The target is a nuclear transport factor 2 family protein from Actinomycetes.

Target sequence: MSQGPIEPGSAEPLSIRWIDRLEIRDVIERSMRYTDDQAGDLLAELFDDDGVLQLAGTVFSGRESIRKMFPAAPRPSWTEPGQLLRQPRAAHRASNPVIDIDGDTATAETDLLVLARDETGRPRITLIARYRDRLRRLHRHQWVITNRTGVSIARPGEEDTDAEWARALERMPEKTRAMFRTH

Starting minibinder: SILAGVSPAKLRKLDLSELDEYRRAAQALLEETLDEIDESGEPTEEQDVLVDVLFLVNKMVQEAMEAAAAR

Nothing here comes from an assay: all structures and effects on binding are computed.

The first candidate carries S7W, E46T and V49F. In the starting design, Ser7 grazes target Trp165, Glu46 lies against target Lys175, and Val49 rests on target Pro173. Predicted affinity: a large decline from the parent. No reliable pose emerges, so there are no new contacts to read. The added aromatic bulk may not fit, or the lost acid may matter. The starting design remains the parent.

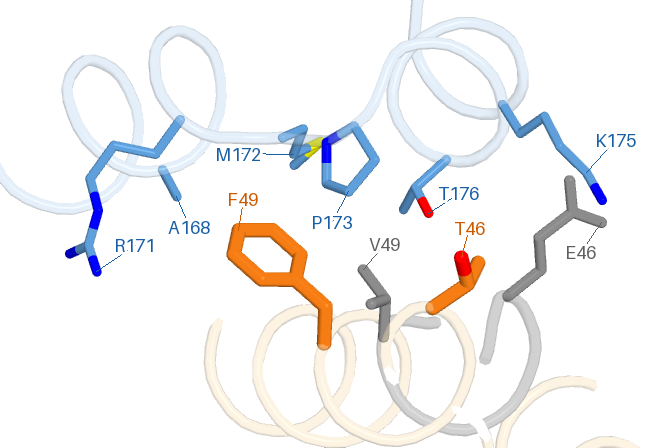
V49F and E46T near target Pro173, Lys175 and Thr176, with old side chains gray, new ones orange and target residues blue. Each close-up shows one of several predicted models, with close polar atoms joined by dashes; the description keeps to bonds found in a majority of the models.

Next come L3F and K10F. Binder Leu3 leans on target Phe180, while Lys10 has no lasting contact. In terms of predicted binding, the pair is an improvement over the parent. Phe3 reaches both target Met179 and Phe180, and binder Ser1 and Ala4 gain hydrogen bonds to the Met179 backbone, though Val6, Pro43 and Leu50 lose some packing. Phe10 stays off the target. The broader ring at position 3 plausibly anchors the N-terminus on this nonpolar patch, but neither swap is tested alone. Both carry forward.

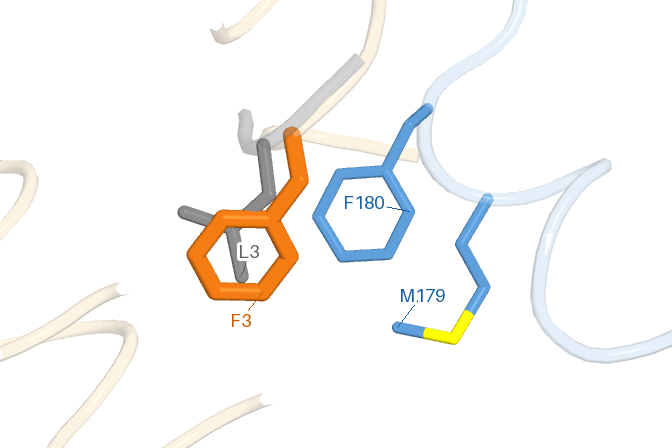
L3F beside target Met179 and Phe180.

D48E and F55Y change a binder aspartate with no steady partner and a phenylalanine resting on target Thr58 and Phe60. Under this variant, interaction with the target is expected to be essentially unaffected. Glu48 forms a salt bridge with target Arg75. Tyr55 keeps the ring contacts and adds a hydrogen bond to the target's Met69 backbone. The new polar contacts may only repay the cost of shedding water. The parent stays.

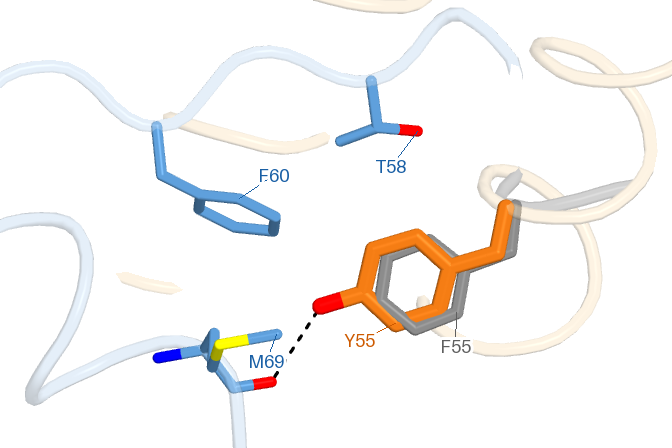
F55Y with target Thr58, Phe60 and Met69.

The next candidate combines L34F, D48Q and F55L. Binder Leu34 brushes target Phe60 and Lys68, Asp48 is unpartnered, and Phe55 sits against target Thr58 and Phe60. The modelled interaction suffers badly. None of the new side chains holds a steady contact. Binder Gln27 also loses its hydrogen bond to target Val59, and Asp35 its salt bridge to target Lys68. Leucine may be a poor substitute for the flat ring at 55, though crowding at 34 could also loosen this face. The swaps are dropped.

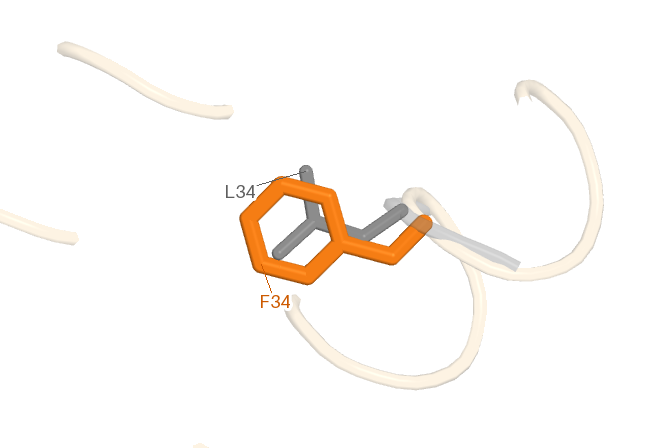
L34F, with the old binder laid onto the new pose and no target residue near enough to draw.

P8Q and D35A replace a binder proline nestled against target Thr161, Asp162 and Trp165, and the aspartate paired with target Lys68. The variant shows sharply reduced binding in the prediction and cannot be placed with confidence. Glutamine lacks proline's compact, rigid ring, and alanine cannot pair with lysine, so separate anchors probably weaken together. Neither swap is kept.

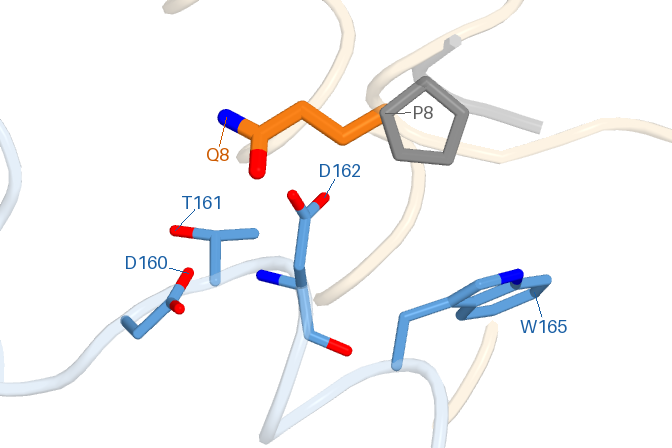
P8Q near target Asp160, Thr161, Asp162 and Trp165.

S7W returns alongside L34Y and V51D. Binder Ser7 skims target Trp165, Leu34 lightly meets target Phe60 and Lys68, and Val51 has no regular contact. Predicted affinity: a steep decline from the parent, which stands. No dependable pose is found. Large rings at 7 and 34 have each appeared in an earlier setback, suggesting limited room, while a charge at 51 might disturb the binder's own helix packing.

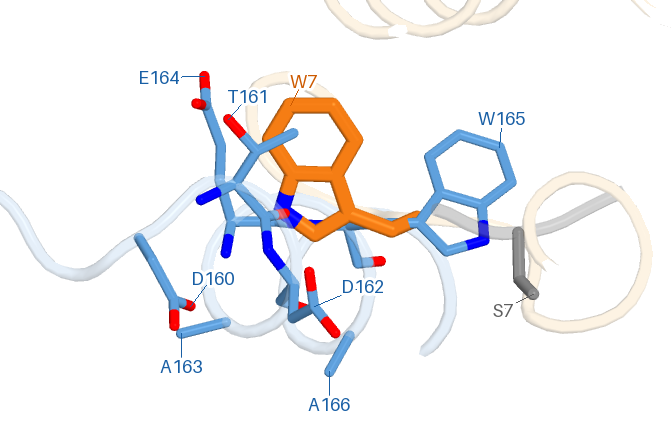
S7W near target Asp162 and Trp165, with the variant laid onto the parent's pose.

R12L, L50M and N58D follow. Binder Arg12 forms a salt bridge with target Asp162, and Leu50 contacts target Met179. Asn58 lies along target Gly57 and Thr58, hydrogen bonding to the latter. For predicted binding, this is a long step backward, and the set is discarded. The binder's placement becomes uncertain. Leucine cannot keep the salt bridge, and aspartate puts a charge where an amide could donate a hydrogen bond; either might be responsible.

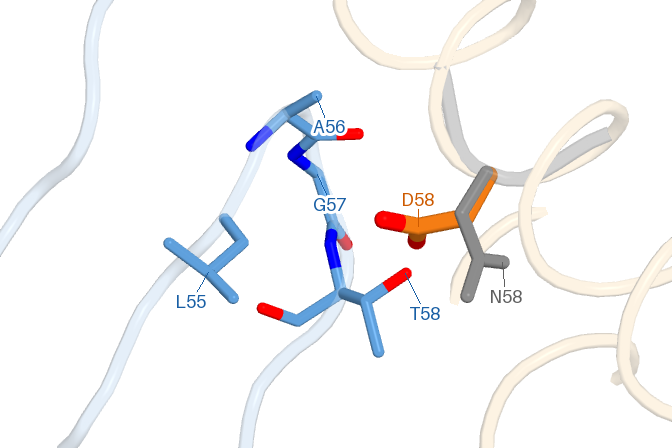
N58D by target Gly57 and Thr58, with the variant laid onto the parent's pose.

The next swaps are A26S, D38V and E46D. Binder Ala26 has no steady contact. Asp38 touches target Lys68 and pairs with Arg67, but sits near the like charge of target Glu64. Glu46 lies against target Lys175 in a salt bridge. Under this variant, interaction with the target is predicted to be favoured. Val38 rests on target Lys68 and Pro71, Asp46 keeps the Lys175 bridge, and Ser26 remains unpartnered. Binder Glu42 gains a salt bridge to target Arg75. Trading a mixed electrostatic setting for nonpolar contact at 38 may help, though the credit cannot be separated. This candidate becomes the parent.

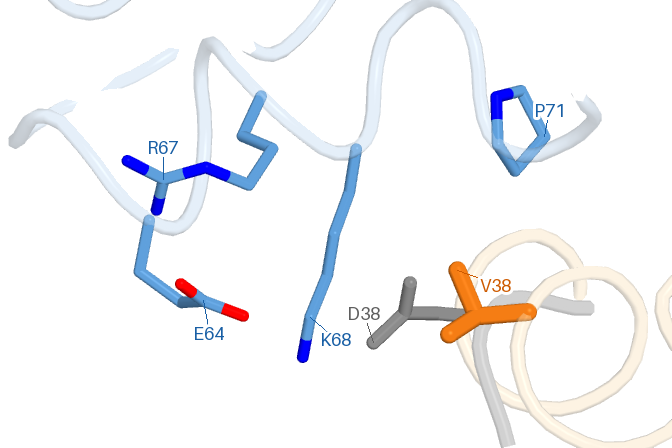
D38V among target Glu64, Arg67, Lys68 and Pro71.

V6I, V38D and E63V come together. Binder Val6 grazes target Trp165 and Phe180, Val38 meets target Lys68 and Pro71, and Glu63 touches and hydrogen bonds to target Thr161. The computed interaction is about unaffected. Ile6 settles against Trp165 and Phe180, with a backbone hydrogen bond to Trp165. Asp38 regains its former charged neighbors, Val63 only skims Thr161, and binder Ser1 and Phe3 lose packing with target Met179. Gains at 6 may offset losses elsewhere, or valine at 38 may matter little. The parent is retained.

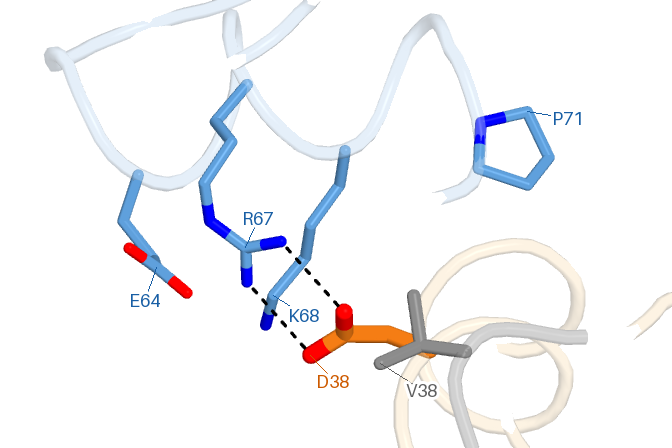
V38D among target Glu64, Arg67, Lys68 and Pro71.

G5S, I37W and Q62Y each enlarge a binder residue. Gly5 makes a backbone hydrogen bond with target Phe180, Ile37 rests on target Pro71, and Gln62 on target Gly57. The variant shows reduced predicted binding and is set aside. Trp37 still meets Pro71, and Tyr62 spreads over target Ala56, Gly57 and Val151. Ser5, however, loses the Phe180 bond and only brushes target Thr182, while binder Met60 and Glu63 lose packing with target Thr161. The loop may need glycine's backbone freedom more than the helices need larger rings.

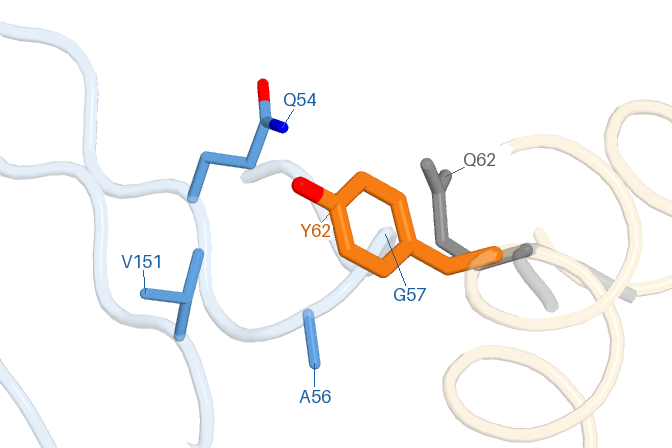
Q62Y beside target Gln54, Ala56, Gly57 and Val151.

L29Y and E42Q alter a binder leucine at the edge of target Met179 and a glutamate bridging target Arg75 and Arg86. Predicted affinity: no real departure from the parent, which stays. Tyr29 makes fuller contact with Met179, Gln42 has no steady partner, and binder Met60 slips off target Thr161. Either the added packing compensates, or those salt bridges contribute little.

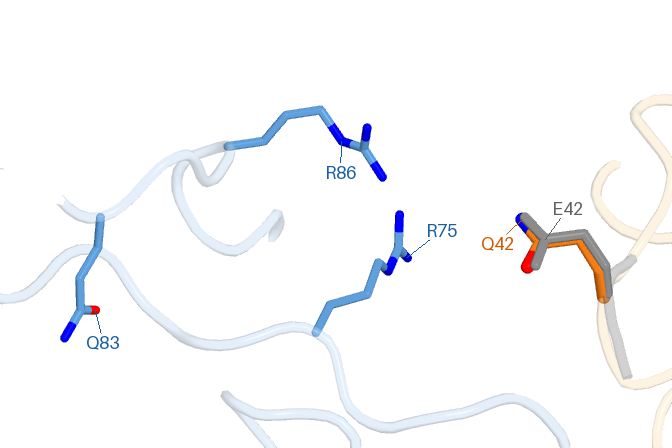
E42Q near target Arg75, Gln83 and Arg86.

V6D, S7I and V38W are next. Binder Val6 lightly touches target Trp165 and Phe180, Ser7 skims Trp165, and Val38 lies on target Lys68 and Pro71. In terms of modelled binding, this is a major step backward. The pose shifts: Asp6 loses contact, Ile7 takes up Trp165 and Phe180, and Trp38 covers target Arg67, Lys68, Pro71 and Ala72. Binder Ser1 and Phe3 let go of target Met179. A charge beside the aromatic patch, or bulk at 7 or 38, probably displaces the binder despite the new contacts. Nothing carries forward.

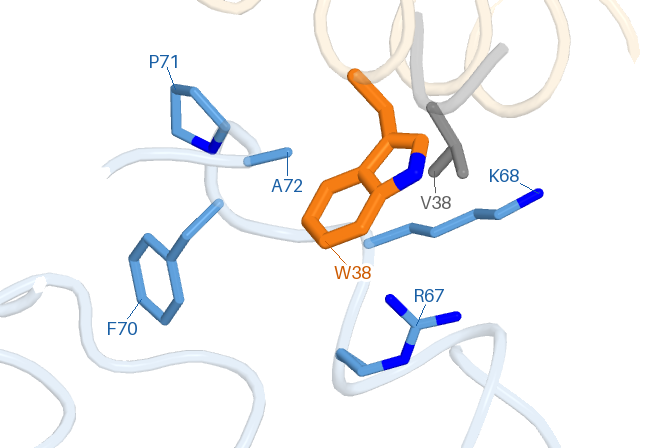
V38W with target Arg67, Lys68, Phe70, Pro71 and Ala72.

Q27G and F55I affect neighboring contacts: binder Gln27 hydrogen bonds to the backbone of target Val59, and Phe55 lies on target Thr58 and Phe60. Interaction is expected to be strongly disfavoured, leaving the parent in place. No convincing pose results. Glycine removes the bonding side chain and tends to destabilize helices, while isoleucine, like leucine earlier, may fail to stand in for the ring.

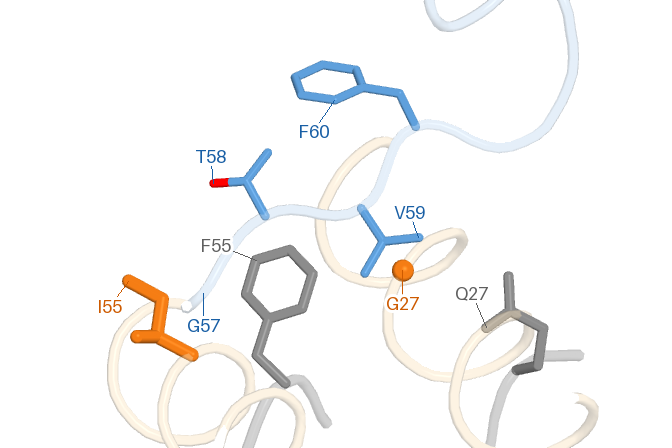
F55I and Q27G along target Gly57, Thr58, Val59 and Phe60.

L34K and P43T change the binder leucine lying against target Lys68 and Pro71 and a loop proline just within reach of target Ala72 and Arg86. The predicted interaction suffers greatly, and both swaps are dropped. Lys34 touches target Met69 and hydrogen bonds to its backbone. Thr43 finds no partner, and binder Glu42 loses its bridge to target Arg75. As with the aromatic swaps, position 34 may miss leucine's particular fit; losing proline could also slacken the loop.

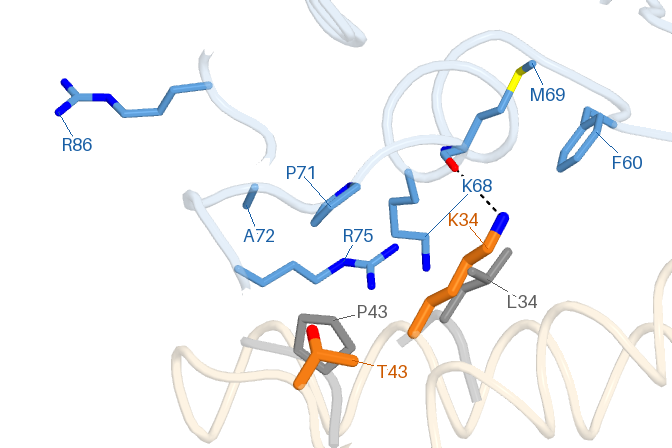
L34K and P43T near target Lys68, Met69, Pro71, Arg75 and Arg86.

In the S1T and E42I candidate, the replaced binder serine touches target Met179 and hydrogen bonds to its backbone, and the glutamate pairs with target Arg75 and Arg86. The variant shows weaker computed binding and is not adopted. Thr1 keeps the hydrogen bond but not the packing, and Ile42 makes no steady contact. Since the Gln42 candidate loses the same bridges and holds level, their loss is an uncertain explanation; a nonpolar side chain in this loop, or the change at position 1, may contribute.

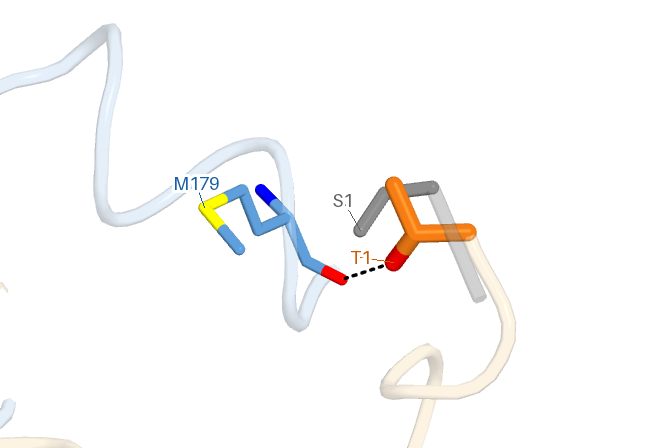
S1T beside target Met179.

V53M is paired with F55L. Binder Val53 fits among target Trp165, Met172 and Phe180, and Phe55 rests on target Thr58 and Phe60. Predicted affinity: a severe decline, so the parent holds. The binder has no trustworthy placement. Methionine may overfill the valine's niche, and every candidate lacking an aromatic ring at 55 has fared very poorly, although always with other swaps present.

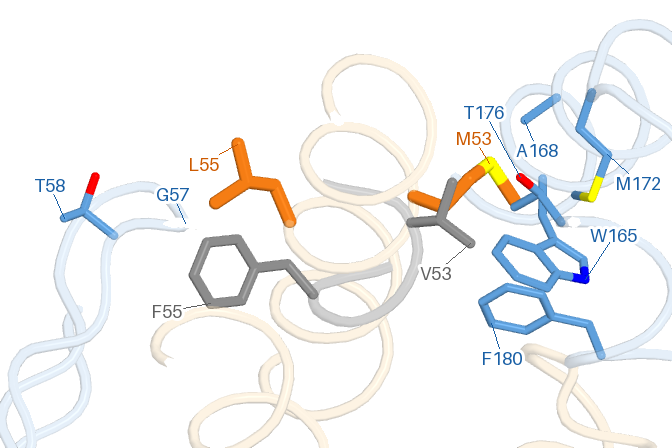
V53M and F55L with target Thr58, Trp165, Met172 and Phe180.

F3Y, G5A and V49A change binder Phe3 on target Met179 and Phe180, Gly5 with its backbone bond to Phe180, and Val49 on target Pro173 and Thr176. For predicted binding, the set is a step backward and is left behind. Tyr3 and Ala49 keep their partners, but Ala5 loses the backbone bond, as Ser5 does. Despite some gains elsewhere, binder Ser1, Glu42 and Met60 also lose contacts. The repeat points to glycine at 5 without isolating it.

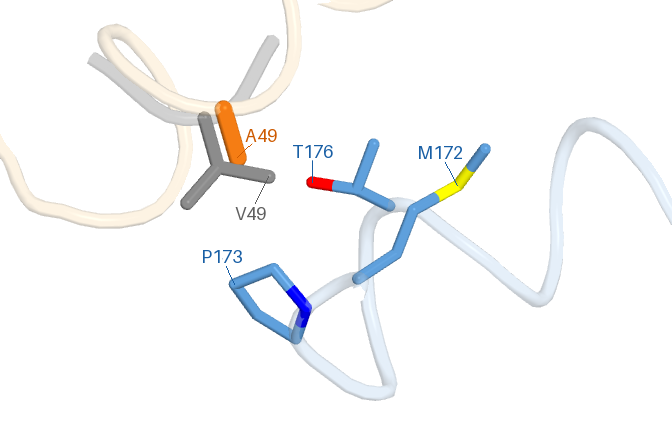
V49A near target Met172, Pro173 and Thr176.

The best design carries L3F, K10F, A26S, D38V and E46D. It is predicted to bind far better than the start, with a confidently modelled interface.

Final sequence: SIFAGVSPAFLRKLDLSELDEYRRASQALLEETLDEIVESGEPTEDQDVLVDVLFLVNKMVQEAMEAAAAR

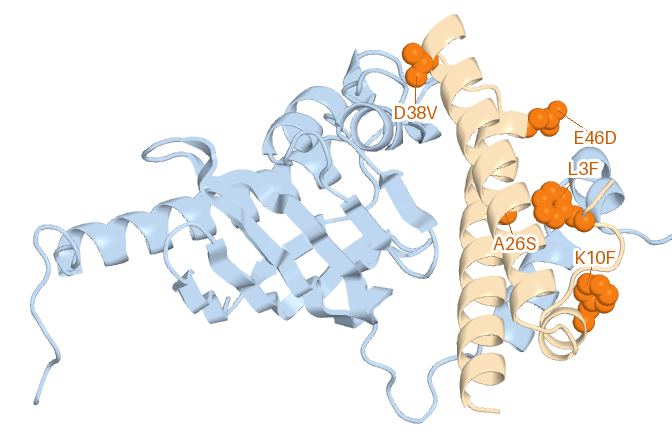
The whole complex, target pale blue and binder pale orange, with side chains that differ from the start as orange spheres.

The predictions favor nonpolar coverage of the target's Trp165, Met172, Met179 and Phe180 patch, supplied by binder Phe3, Pro8, Leu50, Val53, Leu56, Val57 and Met60. Glycine at binder position 5 appears to preserve the backbone bond to Phe180. On the other face, they favor an aromatic ring at 55, phenylalanine or tyrosine, against target Thr58 and Phe60, and leucine at 34 beside target Lys68 and Pro71. Valine suits positions 38 and 49, although aspartate at 38 is tolerated in one combination.

The favored polar contacts join binder Arg12 to target Asp162, Asp35 to Lys68, Lys59 to Glu164, and an acid at 46 to Lys175, with binder Gln27 and Asn58 hydrogen bonding to target Val59 and Thr58. Because every swap is tested in company, these preferences are inferences. The predictions argue against aliphatic residues at 55, replacing Leu34 or Gly5, a charge at 6, and added bulk at 7, 38, 49 or 53, even where a larger side chain touches more of the target.